User: The target is a succinylglutamate desuccinylase/aspartoacylase catalytic domain-containing protein from Pseudomonadota: MLPALDLTAPGKTIHDLGPIAGPLDGVAGDILCCINNGKGPSVLLLGGIHGDEYEAQIVLRRLAERLAPADVTGRILIVPSINFPASEKGKRLSPFDGQNMNRCFPGKADGTPTERLCAFVTSQLFPAVDLLIDVHAGGSDVSVVPMVFGFATGSSKVDDARLTVLMEAWGYRFVQHVDGIDETACGAAKLADLASIEVEGGGGRMHTVELEIMEAGLLRALAAFGVLEPQLPQIPFEGVHFTAGPEGQYLASRPALVEHCISLGDEVAKGQLVARLHPTMGRKATAEDVLAPLPGYVLRQTEHAFVHKGQLIGNIGTPL

The starting design is a 64-residue minibinder: GITEEEFEFLVQVFGGRVLRALRELKNAKDAEDPEEYEKYAEEVFEEIEEIIERFEEKVEEYAA

Predicted structure:
Amino acid sequence: MLPALDLTAPGKTIHDLGPIAGPLDGVAGDILCCINNGKGPSVLLLGGIHGDEYEAQIVLRRLAERLAPADVTGRILIVPSINFPASEKGKRLSPFDGQNMNRCFPGKADGTPTERLCAFVTSQLFPAVDLLIDVHAGGSDVSVVPMVFGFATGSSKVDDARLTVLMEAWGYRFVQHVDGIDETACGAAKLADLASIEVEGGGGRMHTVELEIMEAGLLRALAAFGVLEPQLPQIPFEGVHFTAGPEGQYLASRPALVEHCISLGDEVAKGQLVARLHPTMGRKATAEDVLAPLPGYVLRQTEHAFVHKGQLIGNIGTPL
Amino acid sequence: GITEEEFEFLVQVFGGRVLRALRELKNAKDAEDPEEYEKYAEEVFEEIEEIIERFEEKVEEYAA
Repeated sequence: MLPALDLTAPGKTIHDLGPIAGPLDGVAGDILCCINNGKGPSVLLLGGIHGDEYEAQIVLRRLAERLAPADVTGRILIVPSINFPASEKGKRLSPFDGQNMNRCFPGKADGTPTERLCAFVTSQLFPAVDLLIDVHAGGSDVSVVPMVFGFATGSSKVDDARLTVLMEAWGYRFVQHVDGIDETACGAAKLADLASIEVEGGGGRMHTVELEIMEAGLLRALAAFGVLEPQLPQIPFEGVHFTAGPEGQYLASRPALVEHCISLGDEVAKGQLVARLHPTMGRKATAEDVLAPLPGYVLRQTEHAFVHKGQLIGNIGTPL
Repeated sequence: GITEEEFEFLVQVFGGRVLRALRELKNAKDAEDPEEYEKYAEEVFEEIEEIIERFEEKVEEYAA
């Protein structure tokens, strides 16, 4: 059974979330930092739905340590590492049930460990806030450009126009409005009339620069939302609203070593060379050119040097 | 239509919002001026009405 939390107490409270993961061996829980200061907007900052996406977890932990009630107007809830057992193991999926947490929302209170964790988020945290910010990264398998996804409800306290302003306040080059997938955190939020933003960036090797970029964007968005005293100047949005889907993916046709012929964020034309596949088997295995299926921007690239048939090499988003 | 599980999910989230609003009244009862408390309580009550209206709209969306 998930514990009930009082998230309305004035000031700053740190809750230990270790017990909510169920009967898990050696669980060292992470925290929920709850900051209330008067009436105002309210936001949940969620990191670590996938355990191998560390950039958000570090940035949110820093923020939870640094913020005081005097910095806040309204409510900020911060969970740096919601799927901490996966984080500790360096894995995208839960070590207890093998599930992808971002396919288990809204969860079940009497379900698997991952389903119970999702149910905690939806039953205890969603009601407390006007906005969800769910922070992801590329993790172990891919590198991604910094990008912001918005999940408008059409009827939430954060209307569509305000959501767009918040998305753009990040200062990232790539923004997209999305419908979402119901079983994700942001999809479930949308189903419950809770506006949300999903942030992506980084992956593979983590550097201070990626953390600083993510932190700066988050601080700008929180200030634009009115929940945090401005820490940085706002900057004009000079980016691109885009769409992306399966039609922009380019996949491995066969087992091969991958050579990336373009960089993340590059603009490409349809038919432009984006990668070469170097097969390692067969007497006459000739390198195969991989061409862009659509014009647009390279949003994701695999971190794996060796790919198998059907595996993602990269993904192209098309500007609106 | 809406499934029983979808309806229970909406009840949990929107019901939780109502309970949080009511808990804020408890936290505000330390106000020293009764007129300020009354105005705050009216704001919380209006918020609760809004939450209930939004809940009904979401249920109708799923039932349609």

Where do they meet?

Reply: The binder's first helix lays F9, V13 and F14 on a largely nonpolar target patch that includes P106, F126 and A192, then runs past target P127 toward T8 and R75. Its second helix meets target K39, K157, L191 and D193. All structures and outcomes here are computed rather than measured, with each effect judged by scoring a predicted interface.

User: What do Y40W and E43R do together?

Reply: Binder Y40 rests against target K39, and E43 forms a salt bridge with the same lysine. The pair is predicted to be strongly deleterious. No reliable pose emerges. Arginine may repel the lysine, but its effect cannot be separated from that of the bulkier tryptophan.

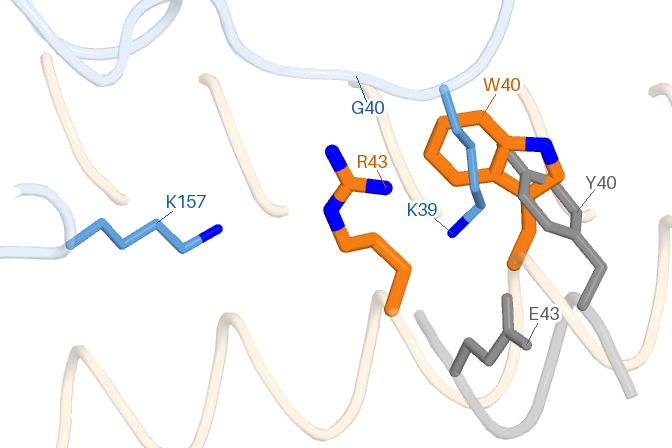
Y40W and E43R are overlaid on the starting pose near target K39 and K157, with old side chains gray, new ones orange and target residues blue. Here and below, any dashes link polar atoms that lie close in one sampled model; only those that persist from model to model count as bonds in the text.

User: What about V13K?

Reply: Binder V13 touches target F126 and A192. Predicted binding is greatly reduced, and the binder's placement becomes uncertain. A long, charged side chain probably fits poorly in this snug, nonpolar spot.

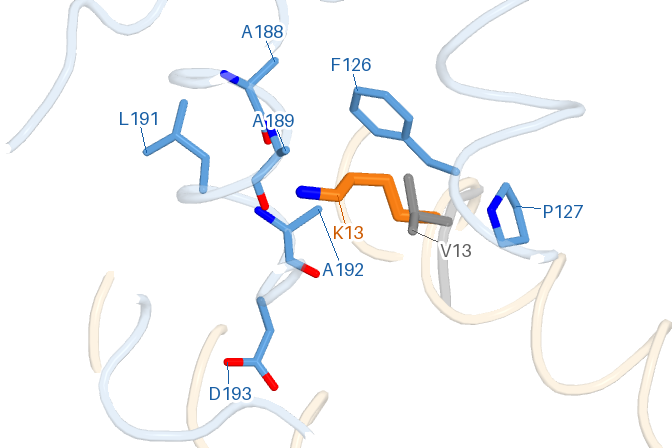
V13K is overlaid on the starting pose beside target F126, P127 and A192.

User: And F9Y with R17K?

Reply: Binder F9 contacts target P106, T122, A188 and A192, while R17 lies against target P127 and hydrogen-bonds to the A192 backbone. The modelled interaction gets weaker, with no dependable pose. Burying a hydroxyl or losing arginine's hydrogen-bonding geometry could each be responsible.

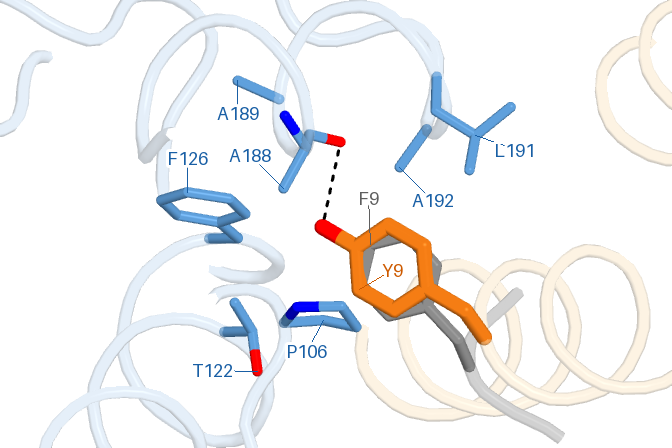
F9Y is shown among target P106, T122, A188 and A192.

User: How does N27Y fare?

Reply: Binder N27 only grazes target T8. This mutation is predicted to boost binding, so the mutant becomes the current lead. Tyrosine hydrogen-bonds to target D6 and lies along D6, T8, A9 and P10, while binder R20 gains a hydrogen bond to the target P127 backbone. The ring likely covers a loop surface that asparagine could hardly reach.

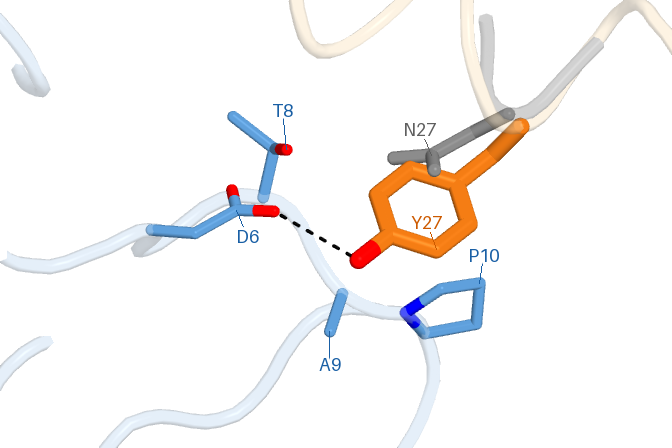
N27Y is shown beside target D6, T8, A9 and P10.

User: What if L19T is added to that lead?

Reply: Binder L19, in the first helix, leans on target L2. The mutant is far inferior by the score and has no trustworthy pose. Shorter, more polar threonine probably gives up hydrophobic contact, and it is also less suited to a helix.

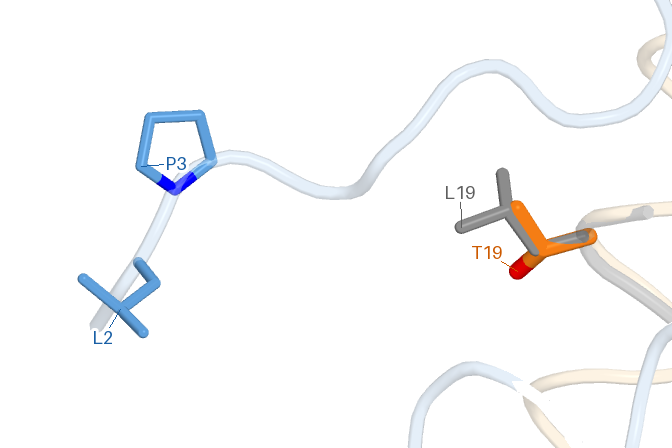
L19T is shown near target L2 and P3.

User: What does Y27R do?

Reply: Binder Y27 covers target T8, A9 and P10 and hydrogen-bonds to D6. The modelled interaction gets much weaker, leaving the pose unresolved. Arginine could in principle pair with the aspartate, so the result suggests that this loop favors aromatic packing over charge.

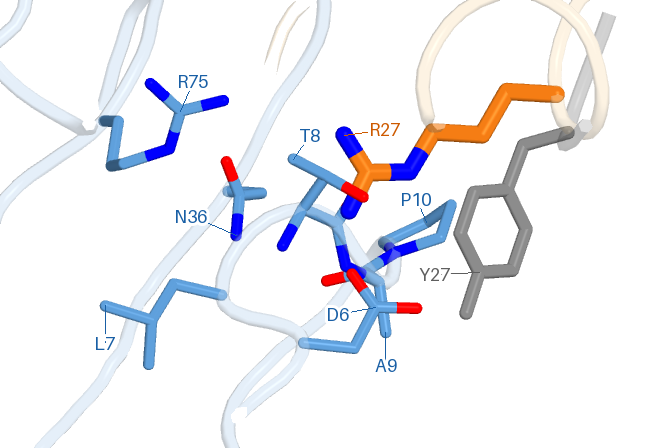
Y27R is overlaid on the lead's pose near target D6, T8 and R75.

User: And E47M?

Reply: Binder E47, in the second helix, forms a salt bridge with target K157. The mutation is predicted to diminish binding sharply. The mutant cannot be placed reliably, plausibly because neutral methionine cannot replace that charge pair.

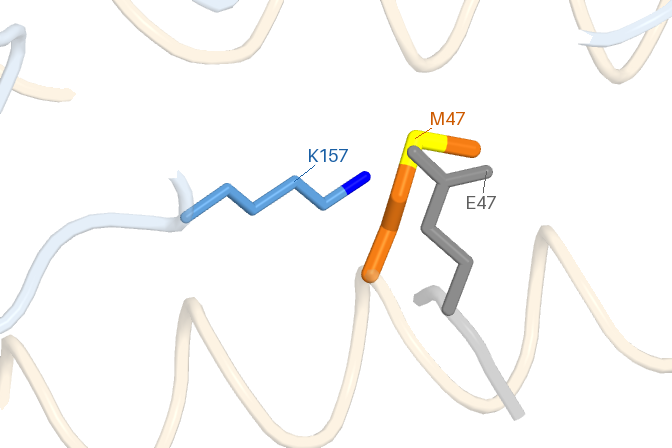
E47M is overlaid on the lead's pose beside target K157.

User: What happens with E8M?

Reply: Binder E8, early in the first helix, has no consistent partner on the target. Predicted binding is reduced. Methionine finds no partner either. Binder R20 loses its hydrogen bond to target P127 and binder R54 gains contact with target S155, but these distant shifts do not clearly explain the result.

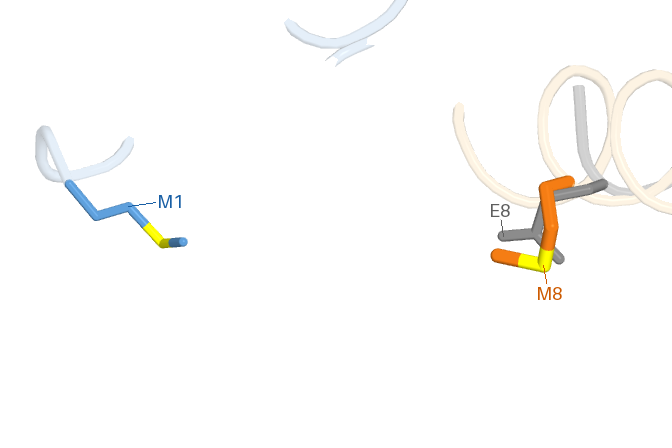
E8M is shown with target M1.

User: How about V13R?

Reply: In the current lead, binder V13 sits against target A192. Arginine is predicted to be highly deleterious, and no convincing complex emerges. As with lysine, its length and charge are probably hard to accommodate.

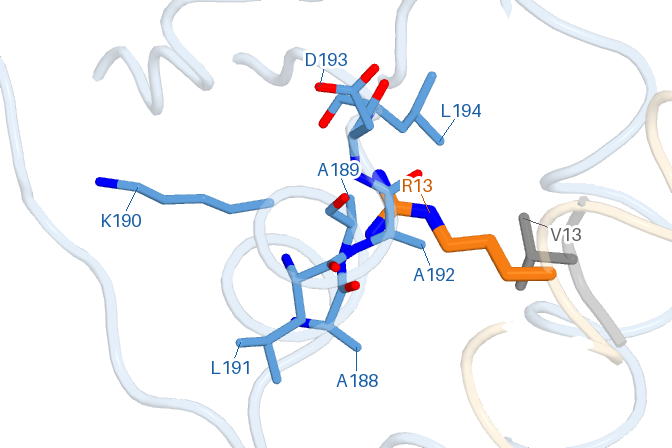
V13R is overlaid on the lead's pose near target A192, D193 and L194.

User: What is the effect of G16I?

Reply: Binder G16, midway along the first helix, just brushes target P127. The mutant is markedly inferior by the score, with an uncertain pose. Glycine may let the helix approach closely, where a branched side chain would push it away.

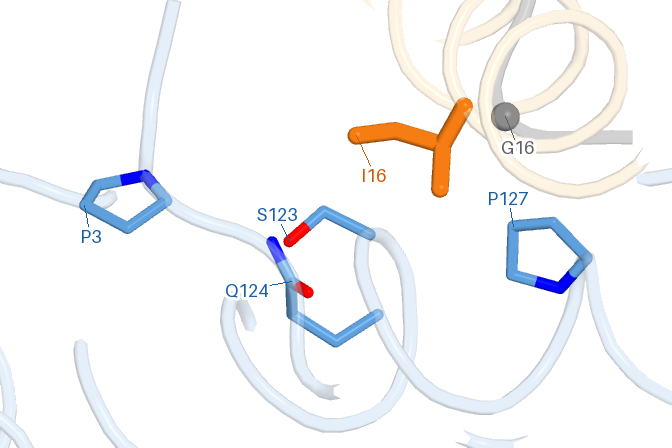
G16I is shown near target S123, Q124 and P127.

User: And K58E combined with Y62E?

Reply: Near the end of the binder's second helix, K58 contacts target D193 and Y62 contacts target L191. Predicted binding drops steeply, and the placement is unreliable. Repulsion from the aspartate and loss of aromatic packing are both plausible, though neither mutation is tested alone.

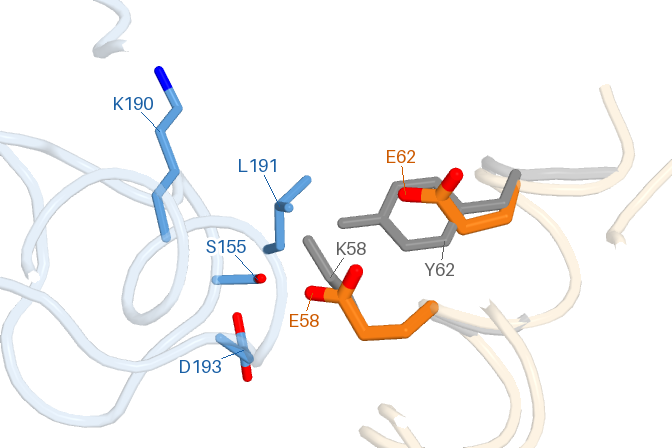
K58E and Y62E are overlaid on the lead's pose near target L191 and D193.

User: What does E24S do?

Reply: Binder E24, in the first helix, touches target T8 and forms a salt bridge with R75. The modelled interaction gets weaker. Serine keeps neither contact, and binder Y27 loses its hydrogen bond to target D6. The glutamate may therefore also help position the nearby tyrosine.

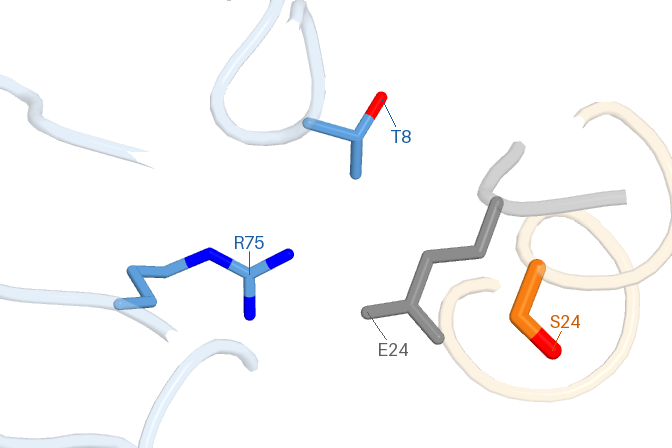
E24S is shown with target T8 and R75.

User: How does V13M compare?

Reply: This again replaces the binder valine against target A192. It is predicted to diminish binding greatly, with no settled pose. Since uncharged methionine fares badly along with lysine and arginine, limited room is the likeliest shared explanation.

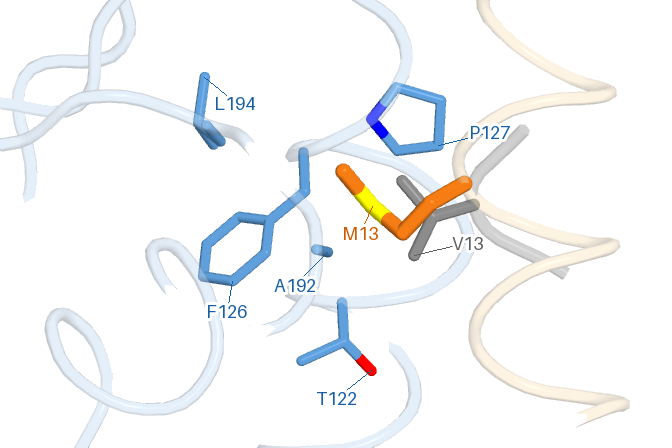
V13M is shown among target T122, F126, P127 and A192.

User: What about R20S?

Reply: Binder R20 touches target T8 and A128 and hydrogen-bonds to the P127 backbone, though it lies near the similarly charged target R75. Serine is predicted to be strongly deleterious. The pose is in doubt, but serine is probably too short for those contacts, a loss that would outweigh any relief from repulsion.

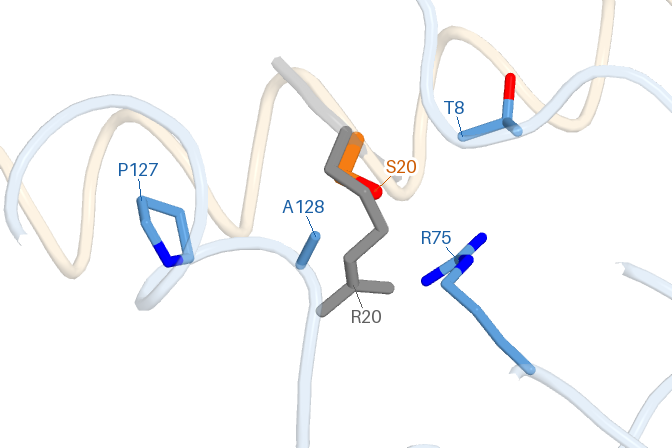
R20S is shown near target T8, R75, P127 and A128.

User: And E6K?

Reply: Binder E6, near the start of the first helix, makes no persistent target contact. Predicted binding is improved, and E6K joins N27Y in the current lead. Lysine rests on target L191, while binder F9 and L10 gain contacts with target F126 and A192, respectively. Its hydrocarbon stem may extend the nonpolar interface and help seat the helix.

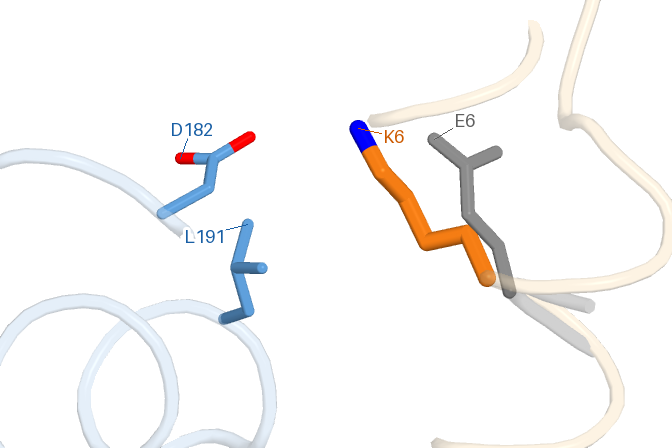
E6K is shown near target D182 and L191.

User: What do F9V and E43A do together?

Reply: Binder F9 now touches target P106, T122, F126, A188, L191 and A192, and binder E43 pairs with target K39. The mutant is superior by the score, so both mutations are kept. V9 retains target P106 and L191, while A43 scarcely reaches K39. Binder V13 gains contact with target P127, R17 hydrogen-bonds to the target D193 backbone, and R54 settles against that aspartate, although binder L10, Q12 and F14 lose contacts. Smaller side chains may let the binder reseat, but neither mutation can be credited alone.

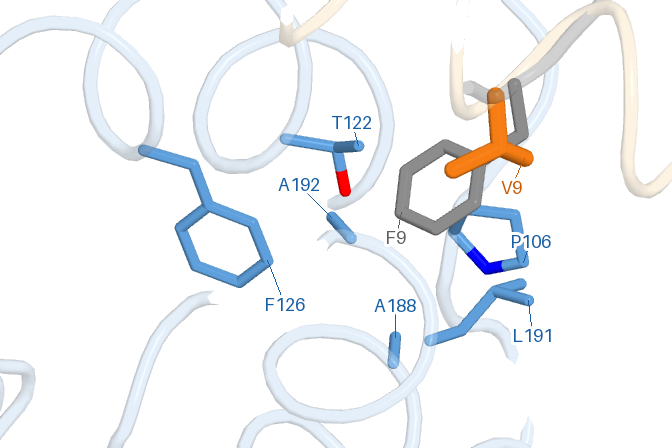
F9V is shown among target P106, F126, L191 and A192.

User: Which design is best overall?

Reply: The one carrying E6K, F9V, N27Y and E43A is far superior to the start by the score, and its interface is confidently predicted. Its sequence is: GITEEKFEVLVQVFGGRVLRALRELKYAKDAEDPEEYEKYAEAVFEEIEEIIERFEEKVEEYAA

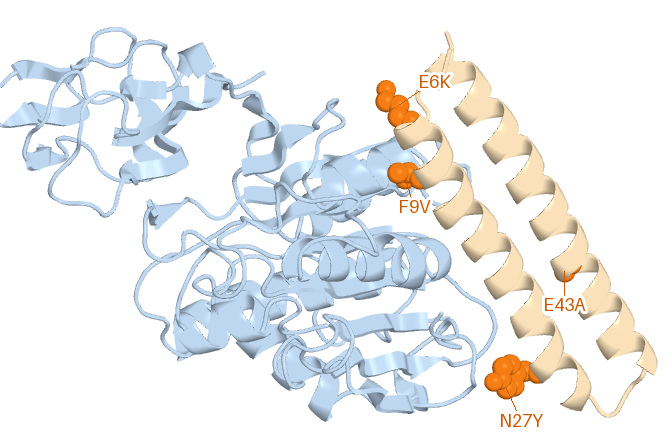
The whole complex shows the target in pale blue and the binder in pale orange, with E6K, F9V, N27Y and E43A as orange spheres.

User: What does this target want from a binder?

Reply: The predictions favor a closely seated first helix, with compact V13 against target F126, P127 and A192, glycine at 16, and leucine at 19. At one end, they favor binder K6 against target L191; at the other, binder Y27 across the target loop from D6 to P10. Between them, binder R17 reaches the target backbone, long R20 reaches target T8, and acidic E24 pairs with target R75.

On the second helix, they favor acidic E47 opposite target K157, with basic R54 and K58 beside target D193 and aromatic Y62 on target L191, though those last three are not tested singly. Binder V9 and A43 are favored as a pair, so the salt bridge to target K39 appears dispensable.

The predictions argue against long side chains at binder position 13, bulk at 16, shortening 19, 20 or 24, arginine at 27, methionine at 8 or 47, and glutamates at both 58 and 62.